# Reviewing a minibinder against an Aquificota exonuclease

Target, an Aquificota exonuclease or one domain of it: MLTIFHNFASQIKLEEMARTALAYGTDLIVVSKATGMAAQAGIPTVSRLVFEKGGKLLVTHSLEEALEVLKPKEVFLITDLAEEELRREEVSPEAAFVFFGNYPVKKEEELGKLRFISPKGLSEVAQVCLLFERYKG

Starting binder, 66 residues: DELPRAFLLLMSEGSEGYIKLQVAETPEGRYTVTQYDPDGNPLATEELDAEEFERFLQFVRRLLLQ

Structure prediction before any mutation:
Amino acid sequence: MLTIFHNFASQIKLEEMARTALAYGTDLIVVSKATGMAAQAGIPTVSRLVFEKGGKLLVTHSLEEALEVLKPKEVFLITDLAEEELRREEVSPEAAFVFFGNYPVKKEEELGKLRFISPKGLSEVAQVCLLFERYKG
Amino acid sequence: DELPRAFLLLMSEGSEGYIKLQVAETPEGRYTVTQYDPDGNPLATEELDAEEFERFLQFVRRLLLQ
């Protein structure tokens, strides 16, 4: 399972996303379009965390570039804007799950399937936890 | 007129440290790939045409997903 942390502006939030994914045994962190303190301080911290665990880090300017590099067979855009819940049978090792620091814009919505993780209203960090707890395996 | 795209790839290779790569697209549609040491000093730079870059991305993808 691939996780992509897209368009985060908060340093603390981006770091928590990365710490969570690393704690679940992920060895690749992907960050796209980080801005503000997430870019200036969050990415350096994430780089150190990944290095300490012997993992890999991909940082891209856009979501499209991350998908071009990774070429996942399926892309799920995790957002409470979605009408359809993520189904366990859709999850595979070759799928990518995009988490958004800000709601996706229209052109980003075209890059994958919009899905929500129940219940709506959770923080992005909690949604990552639920992805790994409910959908892994 | 598009800004050159760039991305950072950081990989750990055991006790030897990590590999830092920066990729940039030139206005002419070619690509530069620069390898850096952990201190940020450039170690090597290669220029790739579009076909070579596609193969490079396929190689990068395999390293990331292994």

The binder's first strand pairs with the target strand running from Lys56 to Thr60. Its helix lies against target Leu2, Leu28, Leu58 and the stretch from Glu68 to Lys71, while its second strand reaches target Phe51.

All structures and outcomes here are computed predictions, untested by experiment. Each variant is compared with the parent sequence, meaning the best design up to that point.

## 1. M11P + V60I

Binder Met11, ending the first strand, rests on target Lys56; Val60, in the binder helix, grazes target Val69. The variant ranks higher and becomes the parent sequence.

Pro11 and Ile60 keep those contacts, but the strand pairing shifts: binder Phe7 replaces Leu8 as backbone partner of target Val59, and binder Arg5 pairs with target His61. Proline may favor this alignment, though its effect cannot be separated from isoleucine's.

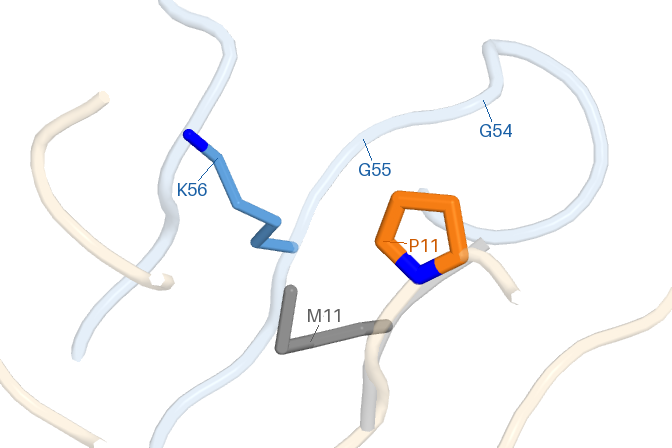
M11P, with the old side chain gray, the new one orange, and target Gly54, Gly55 and Lys56 blue. The close-ups each come from a single predicted structure, whose polar contacts are dashed; only those that persist from model to model count as bonds in the text.

## 2. P11L + I60M

Binder Pro11 sits against target Lys56, and binder Ile60 just reaches target Val69. With both replaced, predicted affinity falls.

Leu11 meets target Val50 and Phe51, while Met60 remains marginal. Binder Arg5 loses its salt bridge to target Glu65, which may outweigh the added hydrophobic contact.

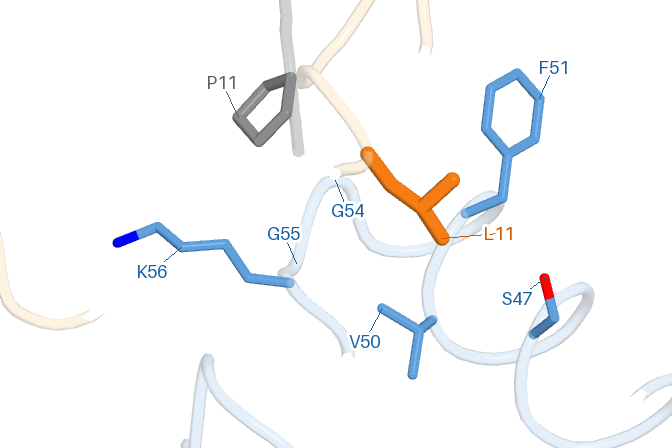
P11L beside target Val50, Phe51 and Lys56.

## 3. Y18A + A44E

On the binder's second strand, Tyr18 lies against target Phe51 and Gly54 and hydrogen-bonds to the backbone of Phe51 and Gly55. Binder Ala44, on the fourth strand, has no stable target contact. This variant scores below the parent sequence.

Neither new residue engages the target, and binder Pro11 leaves target Lys56. Losing the tyrosine's ring and hydroxyl is the likelier cause.

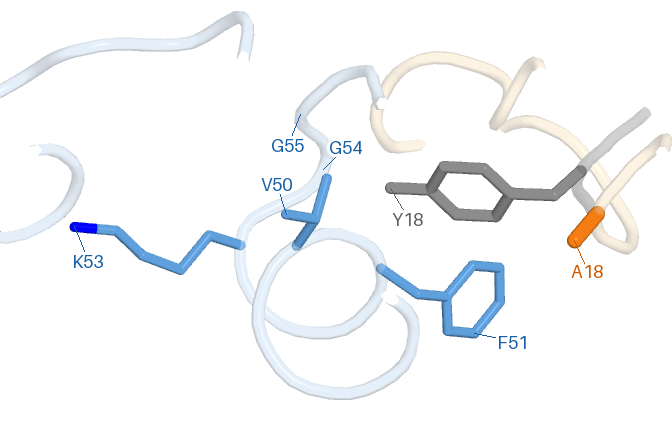
Y18A near target Phe51, Gly54 and Gly55.

## 4. F7I + L65Y

Binder Phe7 both touches target Val59 and pairs with its backbone; Leu65, near the binder helix's end, contacts target Leu2. The pair ranks worse.

Tyr65 adds packing and a hydrogen bond to target Leu70. However, Ile7 keeps only the backbone pairing, and binder Leu64 loses target Leu58, so the lost packing may cost more than the tyrosine supplies.

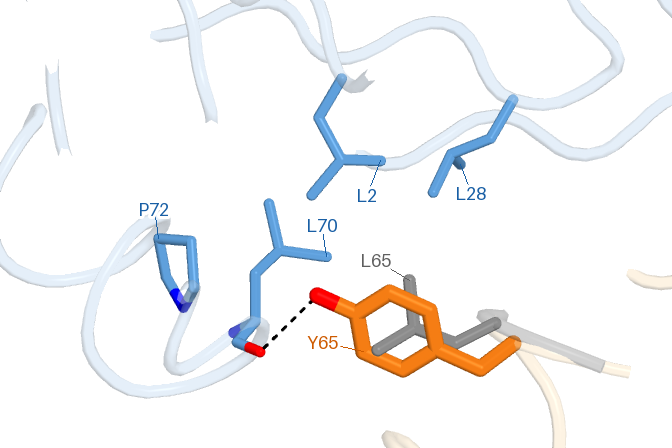
L65Y among target Leu2, Leu28, Leu70 and Pro72.

## 5. L10W + L64Y

Leu10, on the binder's first strand, touches target Lys56. Binder Leu64 nestles against target Leu28 and Leu58, and its backbone hydrogen-bonds to Lys56. By the model, the variant is far less likely to bind.

No reliable pose emerges. One or both aromatic rings may be too large for the space around the target strand.

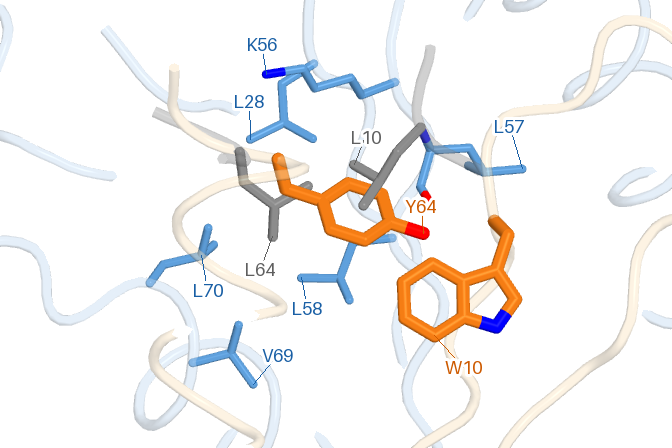
L64Y and L10W with target Leu28, Lys56 and Leu58.

## 6. R5I + R61Y

Binder Arg5 pairs with target His61 and forms a salt bridge with target Glu65. From the helix, binder Arg61 lies along target Val69, Leu70 and Lys71, hydrogen-bonding to the Leu70 backbone. Predicted affinity falls sharply.

The binder cannot be placed with confidence. Both substitutions remove a positive, hydrogen-bonding group, plausibly needed opposite the target's carboxylate or helix-end carbonyl.

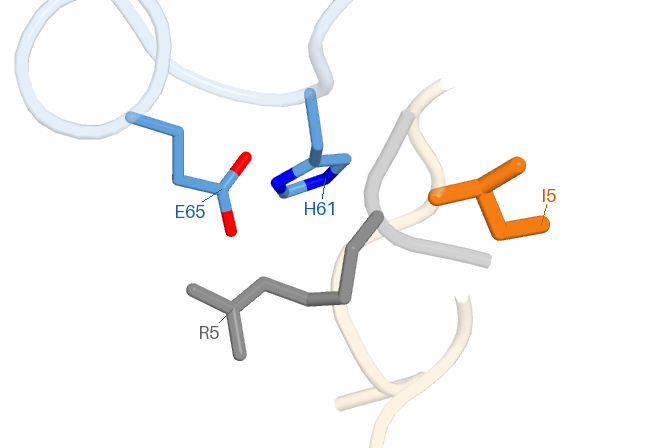
R5I beside target His61 and Glu65.

## 7. Y18T + Q66N

Binder Tyr18 spans target Phe51, Gly54 and Gly55, and the binder's terminal Gln66 bonds through its backbone to target Lys56. The variant ranks lower.

Thr18 retains only packing against target Phe51, and Asn66 scarcely meets Lys56. Threonine has a hydroxyl but is probably too short to deliver it to the target backbone.

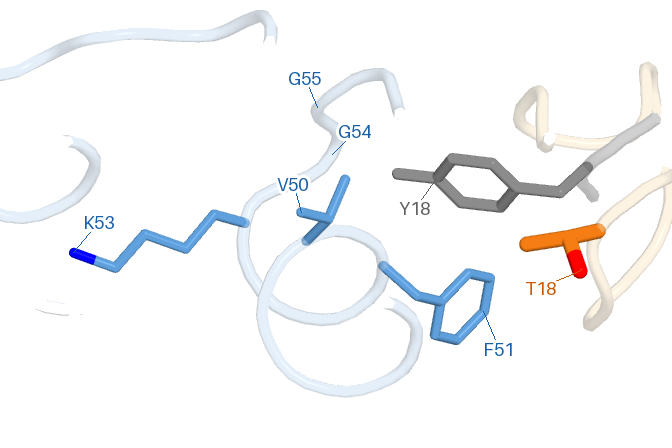
Y18T near target Phe51, Gly54 and Gly55.

## 8. A6M + L9A

On the binder's first strand, Ala6 touches target Thr60, while Leu9 contacts target Ser47 and Leu57 and pairs with the latter's backbone. This variant scores far above the parent sequence and replaces it.

Met6 extends across target Leu58, Thr60 and Val69. Ala9 keeps the backbone pairing without the packing. Methionine plausibly fills a hydrophobic space that alanine leaves empty, although a smaller residue 9 may also help the strands settle together.

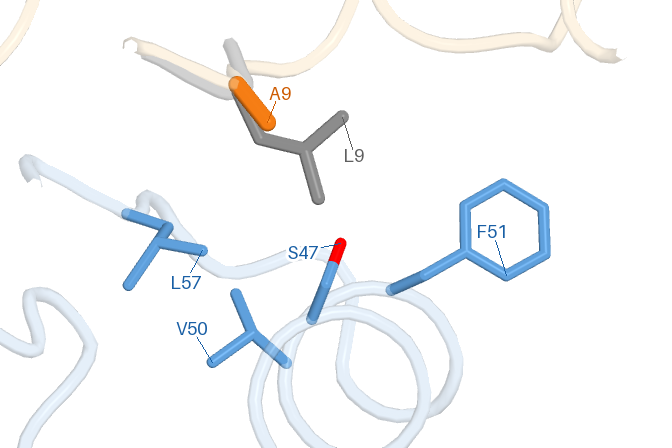
L9A with target Ser47, Val50, Phe51 and Leu57.

## 9. P4R + F59R

Binder Pro4, early in the first strand, brushes target His61; Phe59, in the binder helix, makes no lasting target contact. The ranking is essentially unchanged, and the parent sequence stays.

Neither arginine engages the target, and binder Leu57 loses contact with target Glu68. Added positive charge appears to do little without a partner.

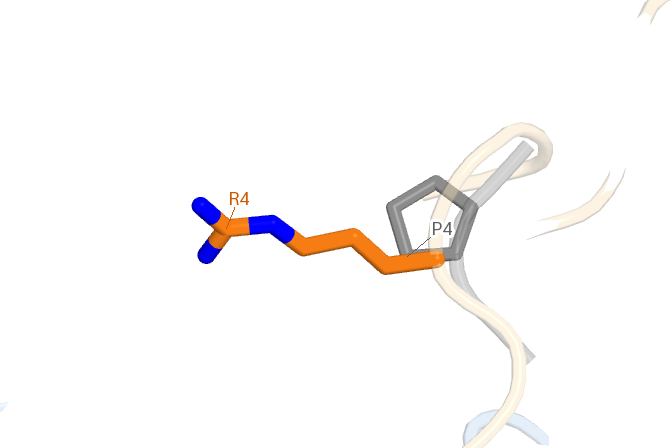
P4R, with no target residue near enough to draw.

## 10. L10A + L64F

Binder Leu10 leans on target Lys56, and binder Leu64 on target Leu28 and Leu58. The substitutions together rank worse.

Ala10 still touches Lys56, and Phe64 adds packing against target Lys56 and Leu57. Binder Arg61 shifts its hydrogen bonding from target Leu70 to Glu68 and Val69, and binder Gln66 loses its bond to Lys56. The larger ring may displace the end of the helix.

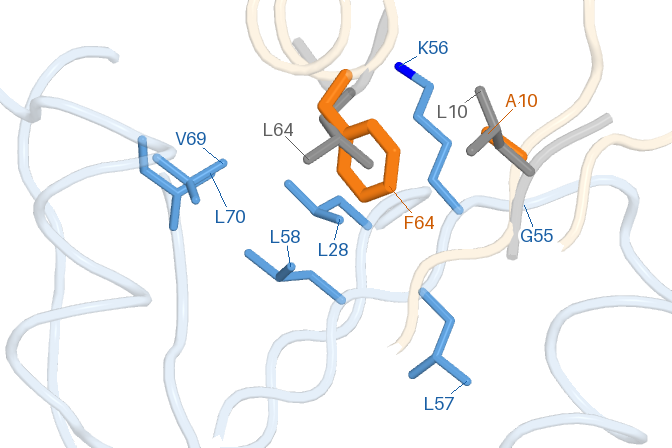
L64F and L10A with target Leu28, Lys56, Leu57 and Leu58.

## 11. M6I + Y18V

Binder Met6 covers target Leu58, Thr60 and Val69. Binder Tyr18 lies on target Phe51, Gly54 and Gly55, bonding to the Val50 and Gly55 backbone. The variant ranks far lower.

Ile6 reaches only target Thr60, and Val18 only Phe51. Both branched side chains seem too short, so hydrophobicity alone is unlikely to suffice.

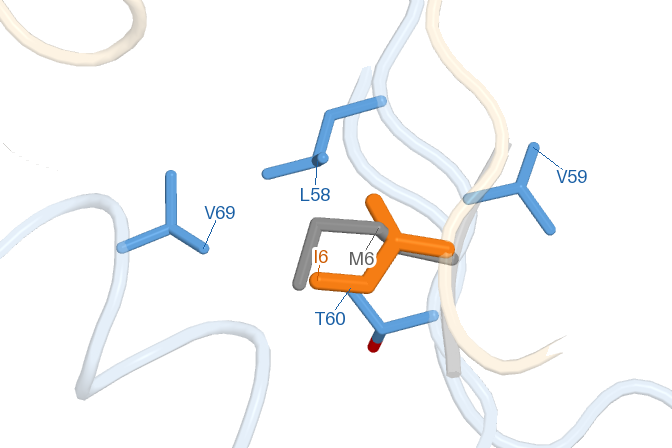
M6I beside target Leu58, Thr60 and Val69.

## 12. G17L + I60D

Gly17, in a binder loop, has no consistent target contact, and binder Ile60 skims target Val69. Predicted affinity falls steeply.

There is no dependable pose to inspect. Aspartate may put a charge in a hydrophobic setting, or the loop may need glycine's flexibility.

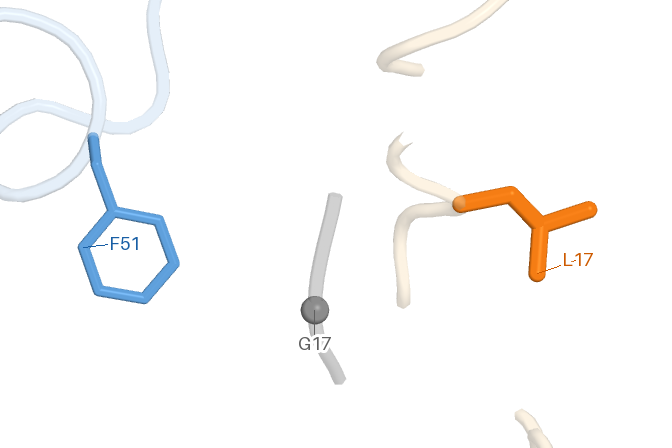
G17L laid onto the parent sequence's pose, near target Phe51.

## 13. L10V + P38D

Binder Leu10 contacts target Lys56, while Pro38 sits in a binder loop with no stable target contact. The variant ranks better and is carried forward as the parent sequence.

Val10 keeps the Lys56 contact, and Asp38 stays off the interface. Binder Ala9 and Lys20 now meet target Phe51, and binder Pro11 meets target Gly55, though Met6 and Phe7 lose packing on target Leu58 and Val59, respectively. Valine's preference for strands may help, but neither substitution is tested alone.

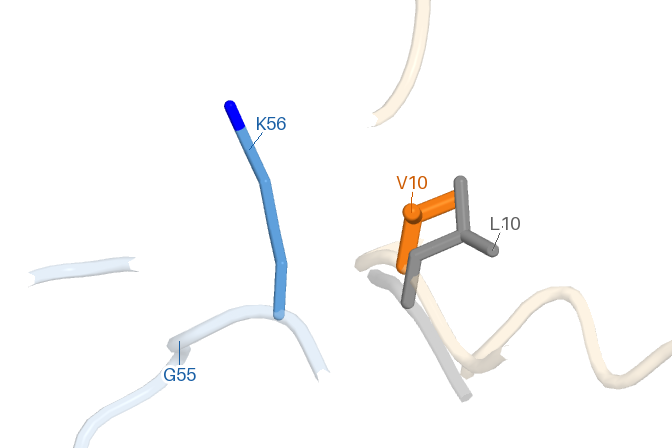
L10V beside target Gly55 and Lys56.

## 14. M6R + L64A

Binder Met6 rests on target Thr60 and Val69, and binder Leu64 on target Leu28 and Leu58. The result scores far below the parent sequence.

Its placement is uncertain. A charge at position 6 and a truncated side chain at 64 probably undermine the hydrophobic packing of both strand and helix.

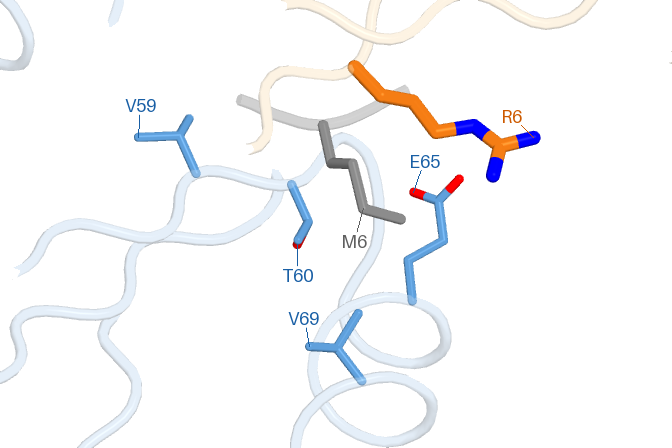
M6R laid onto the parent sequence's pose, near target Thr60, Glu65 and Val69.

## 15. P11K + K20M

Binder Pro11 touches target Gly55, and Lys20, on the binder's second strand, touches target Phe51. The model rates this variant less likely to bind.

Lys11 only grazes Gly55, and Met20 has no steady partner. Weaker packing around target Phe51 and the neighboring loop is a plausible reason.

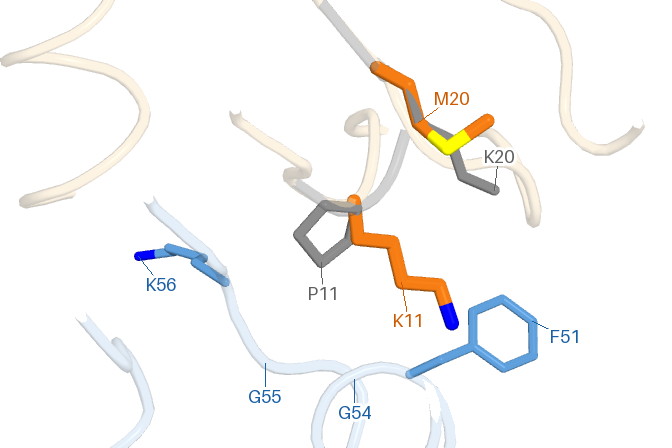
P11K and K20M with target Phe51, Gly54, Gly55 and Lys56.

## 16. P11W + L63E

Binder Pro11 lies against target Gly55; Leu63, in the binder helix, lightly contacts target Lys56. The variant ranks much worse.

Trp11 settles on Lys56, and Glu63 stays peripheral. Backbone pairing with target His61 passes from binder Arg5 to Met6, which loses target Thr60, while Arg5 trades target Glu65 for Glu68. This suggests that the strand slips out of its preferred alignment.

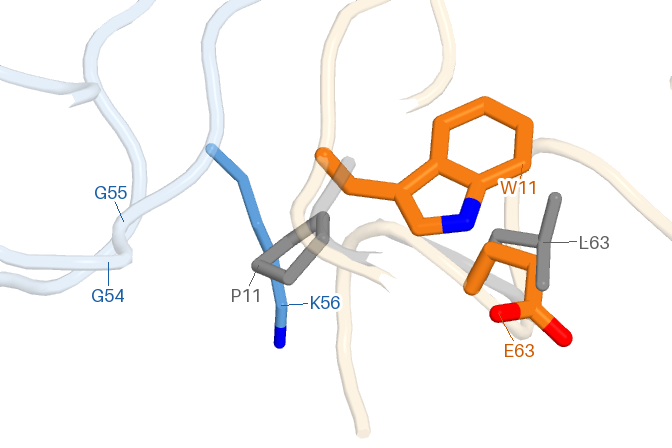
P11W and L63E near target Gly54, Gly55 and Lys56.

## 17. F7L + Y18V

Binder Phe7 contacts target Leu57 and pairs with target Val59. Binder Tyr18 covers target Phe51, Gly54 and Gly55, bonding to the Gly55 backbone. Predicted affinity falls a long way.

Leu7 keeps only its backbone pairing, Val18 touches only Phe51, and binder Ile60 leaves target Val69. The smaller side chains probably cannot match the reach of the aromatic rings.

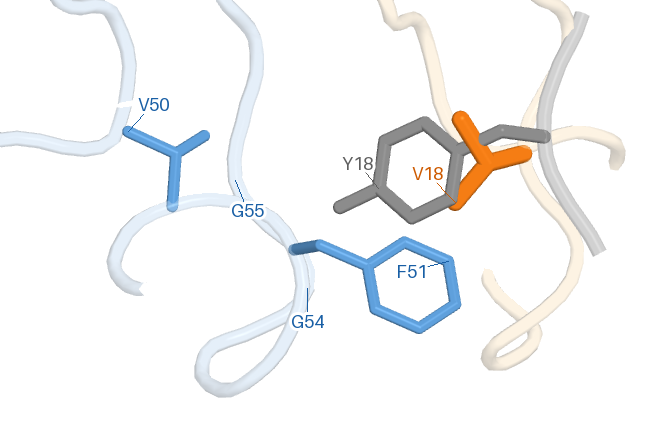
Y18V near target Val50, Phe51, Gly54 and Gly55.

## 18. Y18I + L64M

Binder Tyr18 bridges target Phe51 and the Gly54–Gly55 loop, while binder Leu64 sits on target Leu28 and Leu58. This pair ranks far lower.

Ile18 loses the loop, and Met64 loses Leu58. Binder Ala9 and Lys20 also part from target Phe51, and binder Ile60 from target Val69, suggesting a looser fit of both sheet and helix.

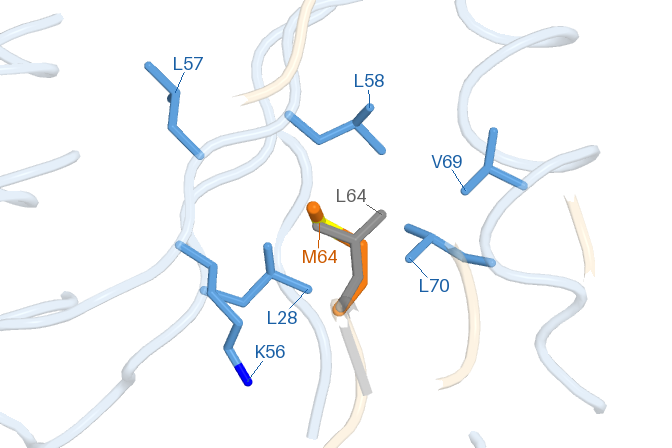
L64M among target Leu28, Lys56, Leu58 and Val69.

## 19. P11T + R61K

Binder Pro11 meets target Gly55. Binder Arg61 runs along target Val69 to Lys71 and bonds to the Leu70 backbone. By the model, the variant is much less likely to bind.

Thr11 hydrogen-bonds to the backbone of target Gly54 and Gly55, but binder Tyr18 exchanges its Gly55 bond for one to target Phe51. Lys61 merely touches Leu70. Threonine may compete with tyrosine for the loop, and lysine may be a poor stand-in for arginine's broad guanidinium group.

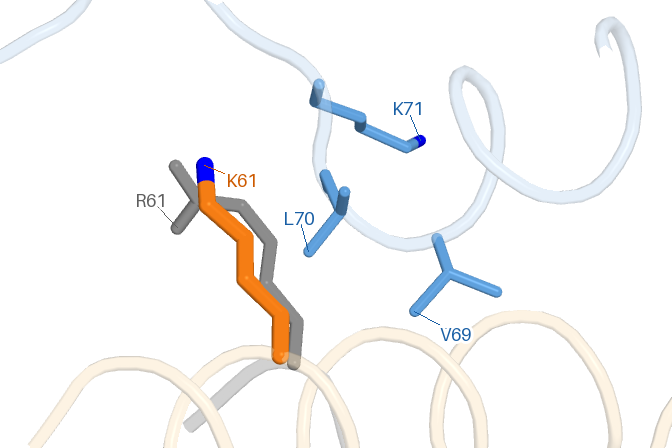
R61K beside target Val69, Leu70 and Lys71.

## What the predictions favor

The best design is variant 13: DELPRMFLAVPSEGSEGYIKLQVAETPEGRYTVTQYDDDGNPLATEELDAEEFERFLQFIRRLLLQ

It carries A6M + L9A + L10V + M11P + P38D + V60I, ranks far above the starting binder, and has a confidently predicted interface.

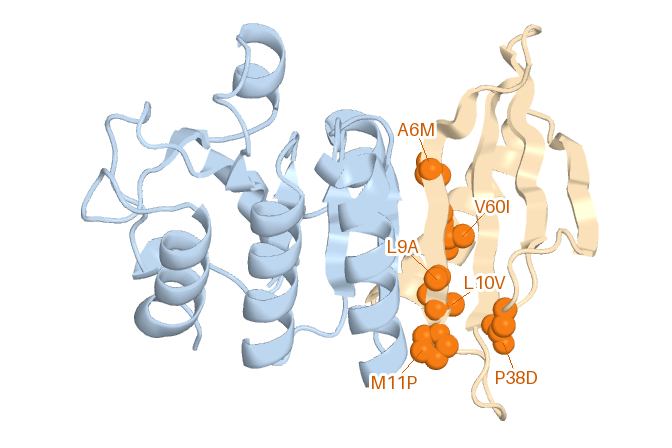
The final complex, with the target pale blue, the binder pale orange, and side chains changed from the start as orange spheres.

The predictions favor a binder strand whose positions 5, 7 and 9 pair with the backbone of target His61, Val59 and Leu57. Along it, they prefer arginine at 5 opposite target Glu65, a long hydrophobic side chain at 6 reaching target Val69, and phenylalanine at 7. Compact residues follow: alanine at 9, valine at 10 and proline at 11.

Binder Tyr18 supplies both a ring for target Phe51 and a hydroxyl for the Gly55 backbone, and every variant lacking it ranks lower. In the binder helix, the preferred residues are Ile60 against target Val69, Arg61 bonded to the target Leu70 backbone, and leucines at 64 and 65 against the target's leucine-rich patch.

Because the substitutions come in pairs, these individual preferences remain inferences. The predictions argue against shortening binder positions 6 or 18, placing charge at 6 or 60, giving up Pro11 or either interface arginine, and putting large rings at 10, 11 or 64.